The target is a tail fiber protein, or possibly one domain of it. The site consists mainly of β-strands and their adjoining loops, and the binder is a 77-residue minibinder, largely helical with a strand near its C-terminus.

Target sequence: MAVSSKITLKVNKTPPPKIFVGELNVGAVFSLESDERVIYMKSDETGGPTWRCMDVKTGKLVFLRRDDVVATVFPKVTITVGE

Starting binder sequence: SEIAERILRFLLRVARVLAKKGEGEEYDVFKYIRKLLKSKDKKKMKEFLIKIDGMTPEEADKFIKYLANLRITASAN

Backbone model:
Amino acid sequence: MAVSSKITLKVNKTPPPKIFVGELNVGAVFSLESDERVIYMKSDETGGPTWRCMDVKTGKLVFLRRDDVVATVFPKVTITVGE
Amino acid sequence: SEIAERILRFLLRVARVLAKKGEGEEYDVFKYIRKLLKSKDKKKMKEFLIKIDGMTPEEADKFIKYLANLRITASAN
Repeated sequence: MAVSSKITLKVNKTPPPKIFVGELNVGAVFSLESDERVIYMKSDETGGPTWRCMDVKTGKLVFLRRDDVVATVFPKVTITVGE
Repeated sequence: SEIAERILRFLLRVARVLAKKGEGEEYDVFKYIRKLLKSKDKKKMKEFLIKIDGMTPEEADKFIKYLANLRITASAN
């Protein structure tokens, strides 16, 4: 029984491009690479180099930088209401 | 859904109002909404929902109840 070497080709994929907070539309819901556990909603602009965003869990408004790096943009947002 | 979109638009409207007040990063949209739900401001809010957003009085009452206890979650799926 003869055994020969097996040769395979492996092609490395280019990593996906980064998404920055400044590229998001108002109303987008997203997390940051710096801490993926916090979920923000991009609210209205204040006319400067930063963007006012709302932490959706707490309702707190914070300034994020235009060049902060987005980890995830969430396609589905659920609003739960009580009675 | 239509109700969820209306809620989101209302939250964005509140965020814009708070931004115009020129205060820092510590403003709290949910806290501000709870203040609006006090009796005299609640009546003005209902009038706004009917006149500007085109709700019936019944729809506005239900919408205001929803605003009183909101939770927002997000899913990658």

All structures and outcomes here are computed from models of the interface, and none is measured. Each trial mutates the best design so far. Residues belong to the binder unless identified as the target's.

## Trial 1

Mutating Leu8 to Val, Leu12 to Tyr and Arg16 to Tyr is expected to reduce affinity sharply. In the starting design's first helix, Leu8 and Leu12 share target Met41, Leu12 also meets target Val26, Gly27 and Ser43, and Arg16 grazes target Asp44. The variant cannot be placed reliably, so its contacts are unknown and the starting design stays.

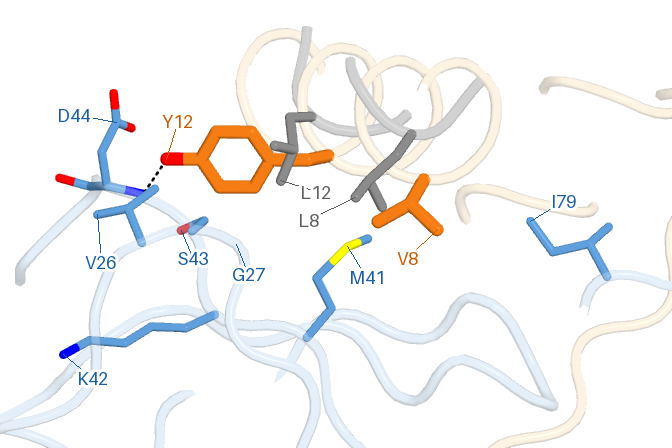
Leu12 to Tyr and Leu8 to Val near target Val26, Met41 and Ser43, with old side chains gray, new ones orange and target residues blue. Throughout, dashed lines are the polar contacts of just the one model drawn; the text counts only contacts that most of the models share.

## Trial 2

Together, Asp28 to Ser, Leu70 to Val and Ala76 to Leu are expected to enhance affinity. Loop residue 28 trades packing against target Lys60 for a hydrogen bond to the backbone of target Thr58. Leu76 rests on target Phe74, which alanine hardly reaches, while position 70 remains peripheral. Either gain may outweigh the lost packing between Tyr27 and target Leu61. All three mutations are carried forward.

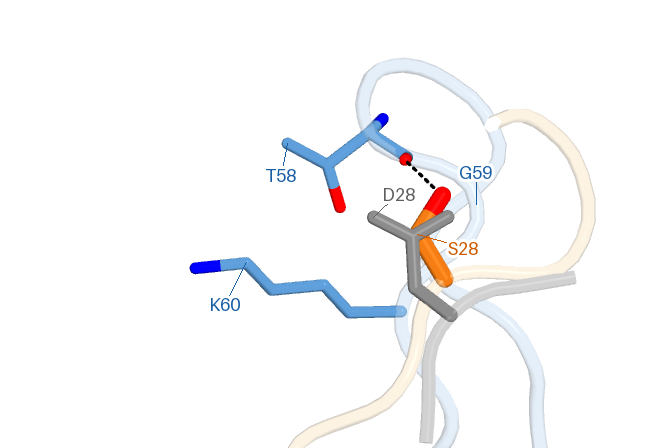
Asp28 to Ser beside target Thr58, Gly59 and Lys60.

## Trial 3

Asn69 to Lys with Ala74 to Ile is expected to hurt greatly, and is discarded. Asn69 makes a backbone hydrogen bond with target Gly82, and strand residue Ala74 sits against target Ile39 and Phe74. No dependable complex emerges, possibly because branched isoleucine needs more room than alanine.

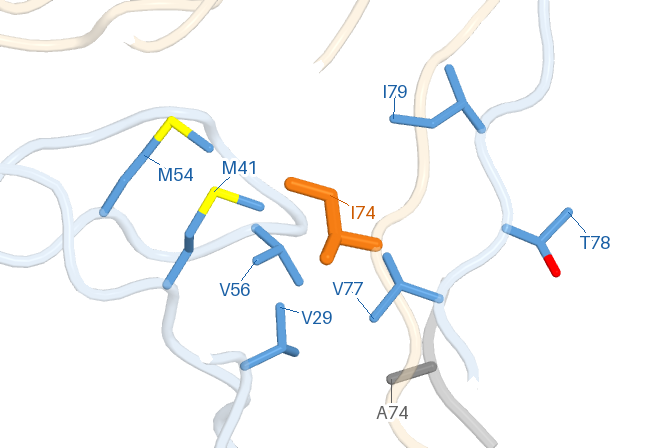
Ala74 to Ile, overlaid on the earlier pose, near target Met41, Val56 and Val77.

## Trial 4

Changing Leu12 to Ser and Asn69 to Phe is expected to reduce affinity severely, so neither is kept. The binding geometry becomes uncertain. Small, polar serine probably cannot replace leucine against target Val26, Met41 and Ser43, although phenylalanine might also disturb the backbone bond to target Gly82.

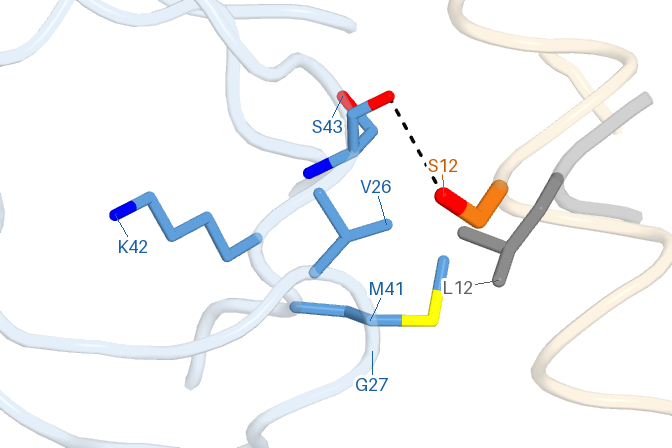
Leu12 to Ser facing target Val26, Met41 and Ser43.

## Trial 5

Ile7 to Leu, Arg16 to His and Asn69 to Asp are expected to hurt badly and are dropped. Beforehand, Ile7 lies against target Ile79, Arg16 skims target Ser43 and Asp44, and Asn69 bonds to target Gly82. Without a trustworthy model of the variant, the cause is unresolved.

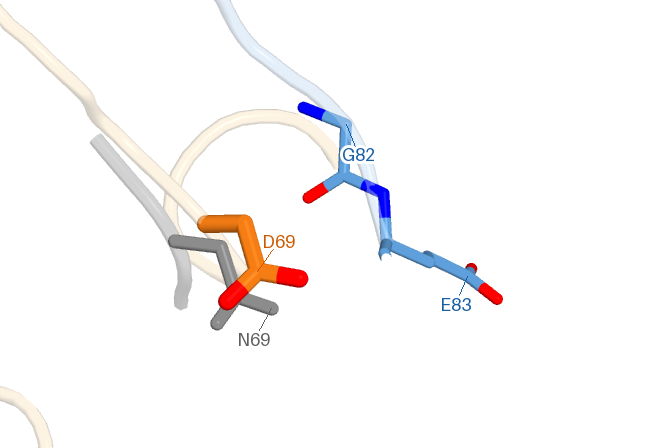
Asn69 to Asp near target Gly82 and Glu83.

## Trial 6

Pairing Leu18 to Lys with Asn69 to Ser is expected to reduce affinity. Leu18, in the first helix, packs against target Leu61, whereas lysine only brushes target Leu61 and Arg52. Ser69 still hydrogen-bonds to the backbone of target Gly82, so lost hydrophobic packing is a plausible cause. Neither mutation is retained.

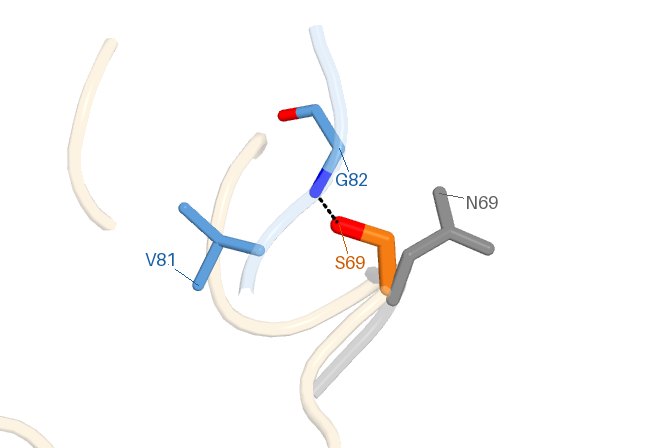
Asn69 to Ser beside target Val81 and Gly82.

## Trial 7

Tyr66 to Ser, Ala74 to Met and Leu76 to Met are expected to hurt severely and are set aside. The original residues cover target Val81, Ile39 and Phe74, and the variant has no reliable placement. Serine may leave a gap over target Val81, while Met74 may crowd the strand.

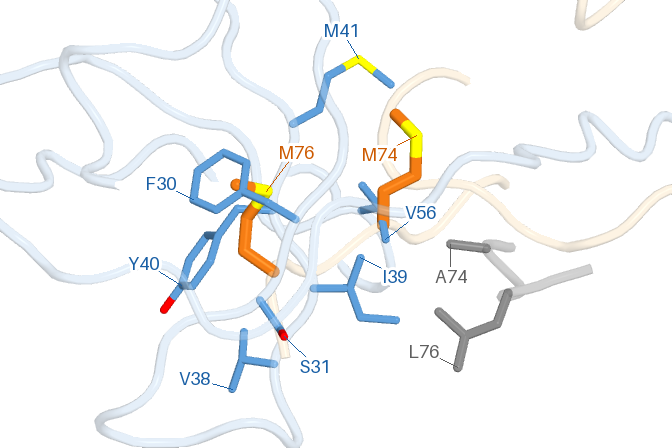
Ala74 to Met and Leu76 to Met, overlaid on the earlier pose, with target Ile39, Tyr40 and Met41.

## Trial 8

The combination of Phe30 to Leu, Arg71 to Gly and Ala74 to Phe is expected to reduce affinity greatly, and is rejected. Phe30, in the second helix, lies on target Thr58 and Gly59, and the Arg71 backbone pairs with target Thr80. The new contacts are uncertain, but flexible glycine and a bulky ring at 74 could both unsettle strand pairing.

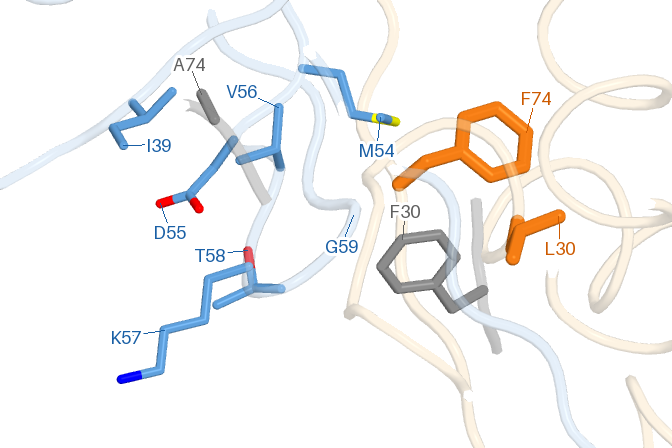
Ala74 to Phe and Phe30 to Leu, overlaid on the earlier pose, near target Ile39, Val56 and Thr58.

## Trial 9

Leu18 to Phe plus Phe30 to Arg is expected to hurt substantially, and is not adopted. Both alter nonpolar side chains that touch the target, at its Leu61 and its Thr58 and Gly59 respectively. No convincing arrangement is found, perhaps because charged arginine is a poor substitute for the ring.

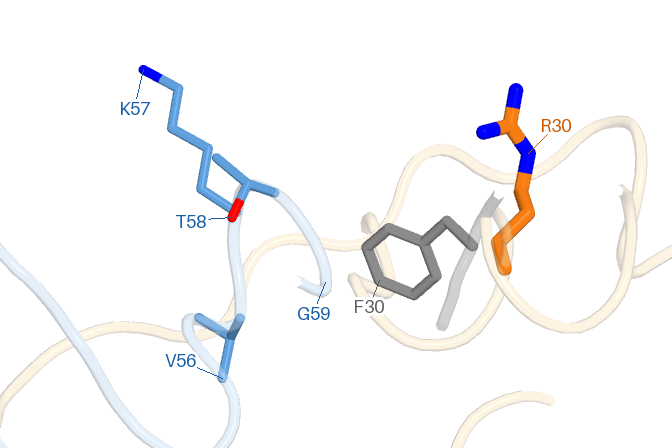
Phe30 to Arg, overlaid on the earlier pose, beside target Val56 through Gly59.

## Trial 10

Mutating Phe30 to Val, Arg71 to Leu and Asn77 to Ser is expected to reduce affinity steeply. Terminal Asn77 scarcely meets target Lys76, so the changes facing target Thr58, Gly59 and Thr80 seem likelier causes, though the complex is too uncertain to tell. None is kept.

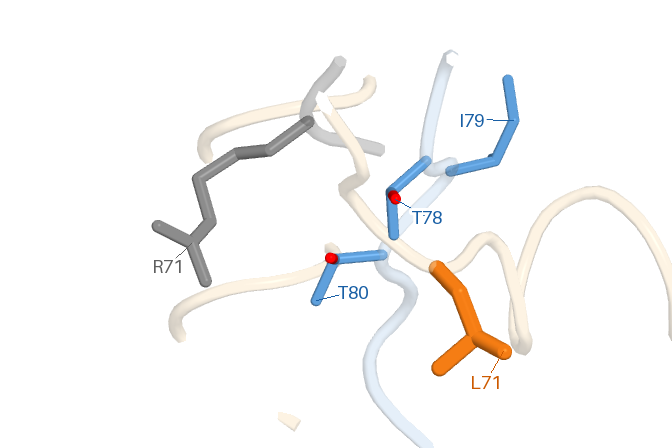
Arg71 to Leu, overlaid on the earlier pose, near target Thr78, Ile79 and Thr80.

## Trial 11

Ala4 to Ser, Leu12 to Val and Ala74 to Glu are expected to hurt greatly and are discarded. Ala4 only grazes target Ile79. The variant cannot be positioned with confidence, but valine may fall short of target Met41, and glutamate would bring charge to the nonpolar target Ile39 and Phe74.

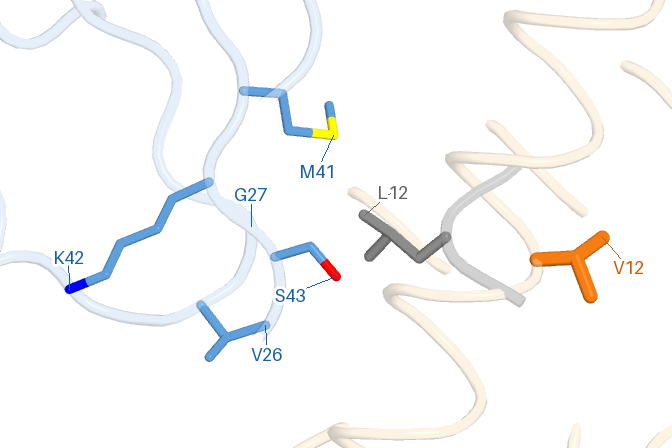
Leu12 to Val facing target Val26, Met41 and Ser43.

## Trial 12

Introducing Ala19 to Tyr, Tyr66 to Ile and Ile72 to Tyr is expected to reduce affinity drastically, and the set is dropped. Ala19 sits against target Arg52, Tyr66 against target Val81, and Ile72 against target Met41 and Val56. The new rings may not fit, although no reliable model shows this.

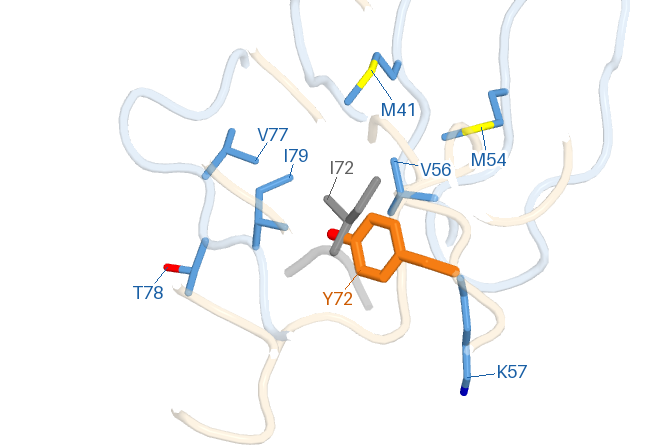
Ile72 to Tyr, overlaid on the earlier pose, near target Met41, Met54 and Val56.

## Trial 13

Ile7 to Met with Arg71 to Phe is expected to hurt badly, so neither is retained. Ile7 normally contacts target Ile79, beside the backbone bond from Arg71 to target Thr80. Phenylalanine could in principle keep that bond, and the variant's uncertain placement leaves the loss unexplained.

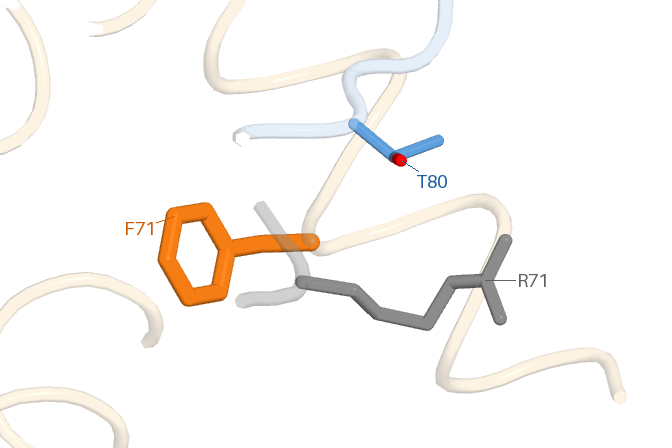
Arg71 to Phe, overlaid on the earlier pose, beside target Thr80.

## Trial 14

Arg71 to Gln and Ile72 to Phe are expected to reduce affinity sharply and are rejected. Adjacent strand side chains point opposite ways, and here residue 72 faces target Met41 and Val56. As with tyrosine there, no credible complex results, suggesting limited room for a ring, though Gln71 may contribute.

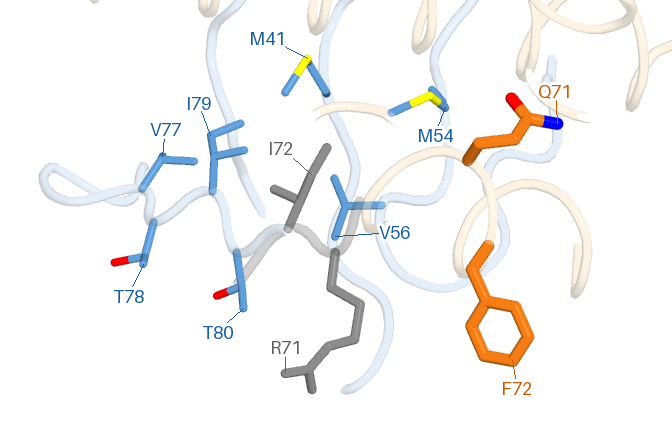
Ile72 to Phe and Arg71 to Gln, overlaid on the earlier pose, near target Met41, Val56 and Thr80.

## Trial 15

Changing Arg16 to Leu, Tyr66 to Phe and Arg71 to His is expected to hurt severely. This removes positive charges near target Asp44 and Thr80, and a hydroxyl from the ring on target Val81. The new interface is undefined, so any of these could matter. None is kept.

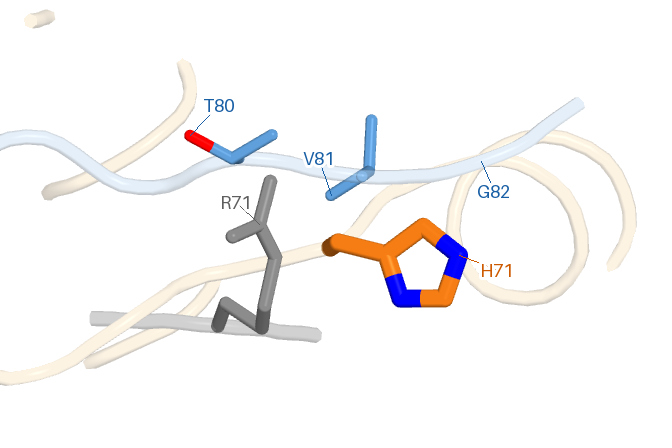
Arg71 to His, overlaid on the earlier pose, near target Thr80, Val81 and Gly82.

## Trial 16

Leu8 to Lys with Tyr27 to Ile is expected to help. Lys8 preserves packing against target Met41 and adds a hydrogen bond to the backbone of target Gly27, as suits a long hydrocarbon chain ending in an amine. Ile27 gives up a backbone bond to target Leu61, from which Leu18 and Val29 also disengage, while Val29 gains packing against target Gly59 and Phe30 against target Val56. The benefit cannot be assigned to one mutation, and both are carried forward.

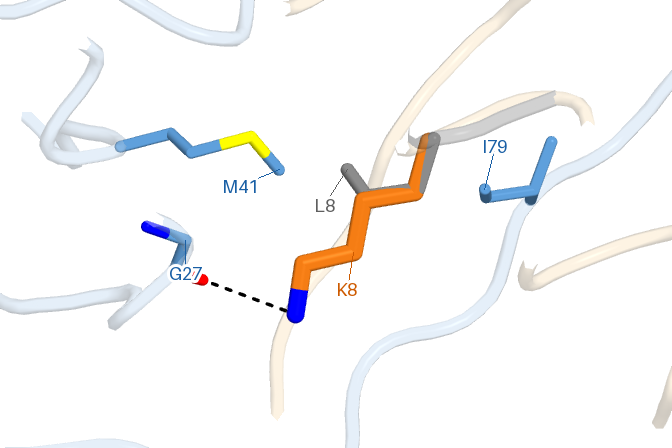
Leu8 to Lys among target Gly27, Met41 and Ile79.

## Trial 17

Tyr66 to Glu with Leu76 to Gln is expected to reduce affinity greatly, and is discarded. Glu66 still touches target Val81, Gln76 meets target Thr72 and Phe74, and Ala15 gains contact with target Leu61, so the contacts alone do not explain the loss. Polar side chains may be poor partners for target Val81 and Phe74.

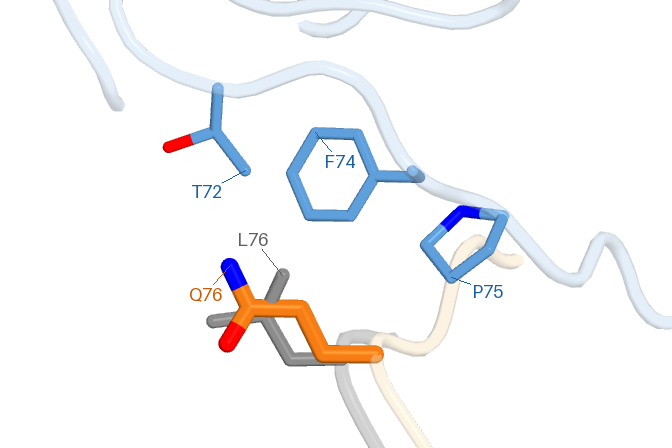
Leu76 to Gln beside target Thr72, Phe74 and Pro75.

## Trial 18

Together, Ile27 to Leu, Val70 to Lys and Arg71 to Glu are expected to hurt badly and are dropped. Ile27 has no consistent contact and Val70 only marginal ones, but Arg71 now both bonds to and rests against target Thr80. Altering the strand's charges may be why the variant cannot be placed reliably.

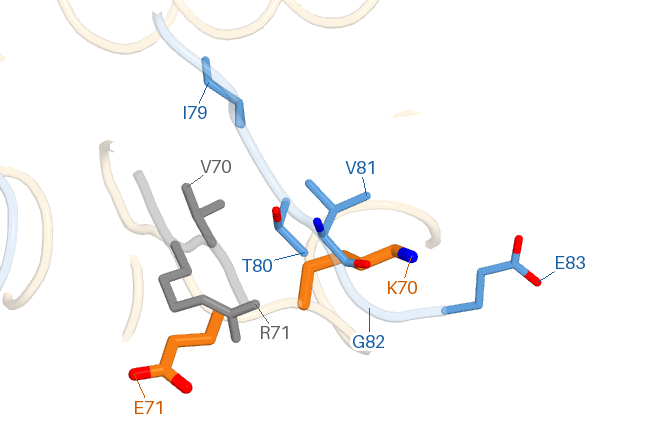
Arg71 to Glu and Val70 to Lys, overlaid on the earlier pose, along target Ile79 through Glu83.

## Trial 19

Ala15 to Leu, Arg16 to Lys and Gly24 to Leu are expected to leave affinity about unchanged. Leu15 turns a marginal position into packing against target Cys53, Met54 and Leu61, Lys16 preserves arginine's salt bridge with target Asp44, and Leu24 finds no stable partner. The gains may be offset because Lys8 loses its bond to target Gly27 and Arg71 its packing against target Thr80. The best design so far stands.

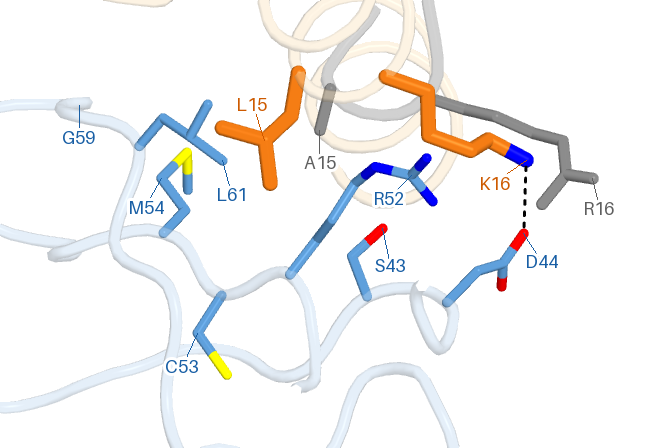
Ala15 to Leu and Arg16 to Lys near target Asp44, Met54 and Leu61.

## Final design

The overall best is the design from trial 16, which is expected to bind far better than the start. It carries Leu8 to Lys, Tyr27 to Ile, Asp28 to Ser, Leu70 to Val and Ala76 to Leu.

Final binder sequence: SEIAERIKRFLLRVARVLAKKGEGEEISVFKYIRKLLKSKDKKKMKEFLIKIDGMTPEEADKFIKYLANVRITASLN

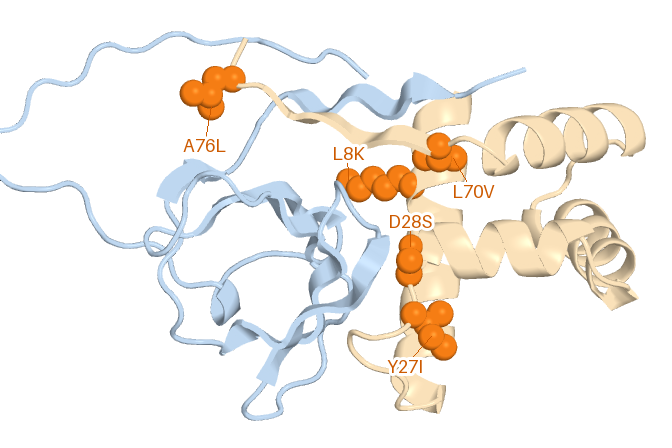
The final complex, with the target pale blue, the binder pale orange and side chains that differ from the start as orange spheres.

The predictions favor a binder whose backbone at residues 69, 71, 73 and 75 pairs with target Gly82, Thr80, Thr78 and Lys76. Around this strand they favor Tyr66 on target Val81, aliphatic Ile72 on target Val56, small Ala74 against target Ile39, and hydrophobic Leu76 on target Phe74. In the first helix they favor Ile7 on target Ile79, Leu12 on target Met41, a long hydrogen-bond donor at 8 reaching target Gly27, and a positive charge at 16 facing target Asp44. Small, polar Ser28 bonds to target Thr58, while nonpolar Val29 and Phe30 cover target Met54, Val56 and Gly59.

The predictions disfavor variants with larger residues at 74, aromatic rings at 72, polar replacements at 66 and 76, or substitutions of Ile7, Leu12, Phe30, Asn69 or Arg71. Because every trial combines mutations, each of these single-position preferences remains an inference.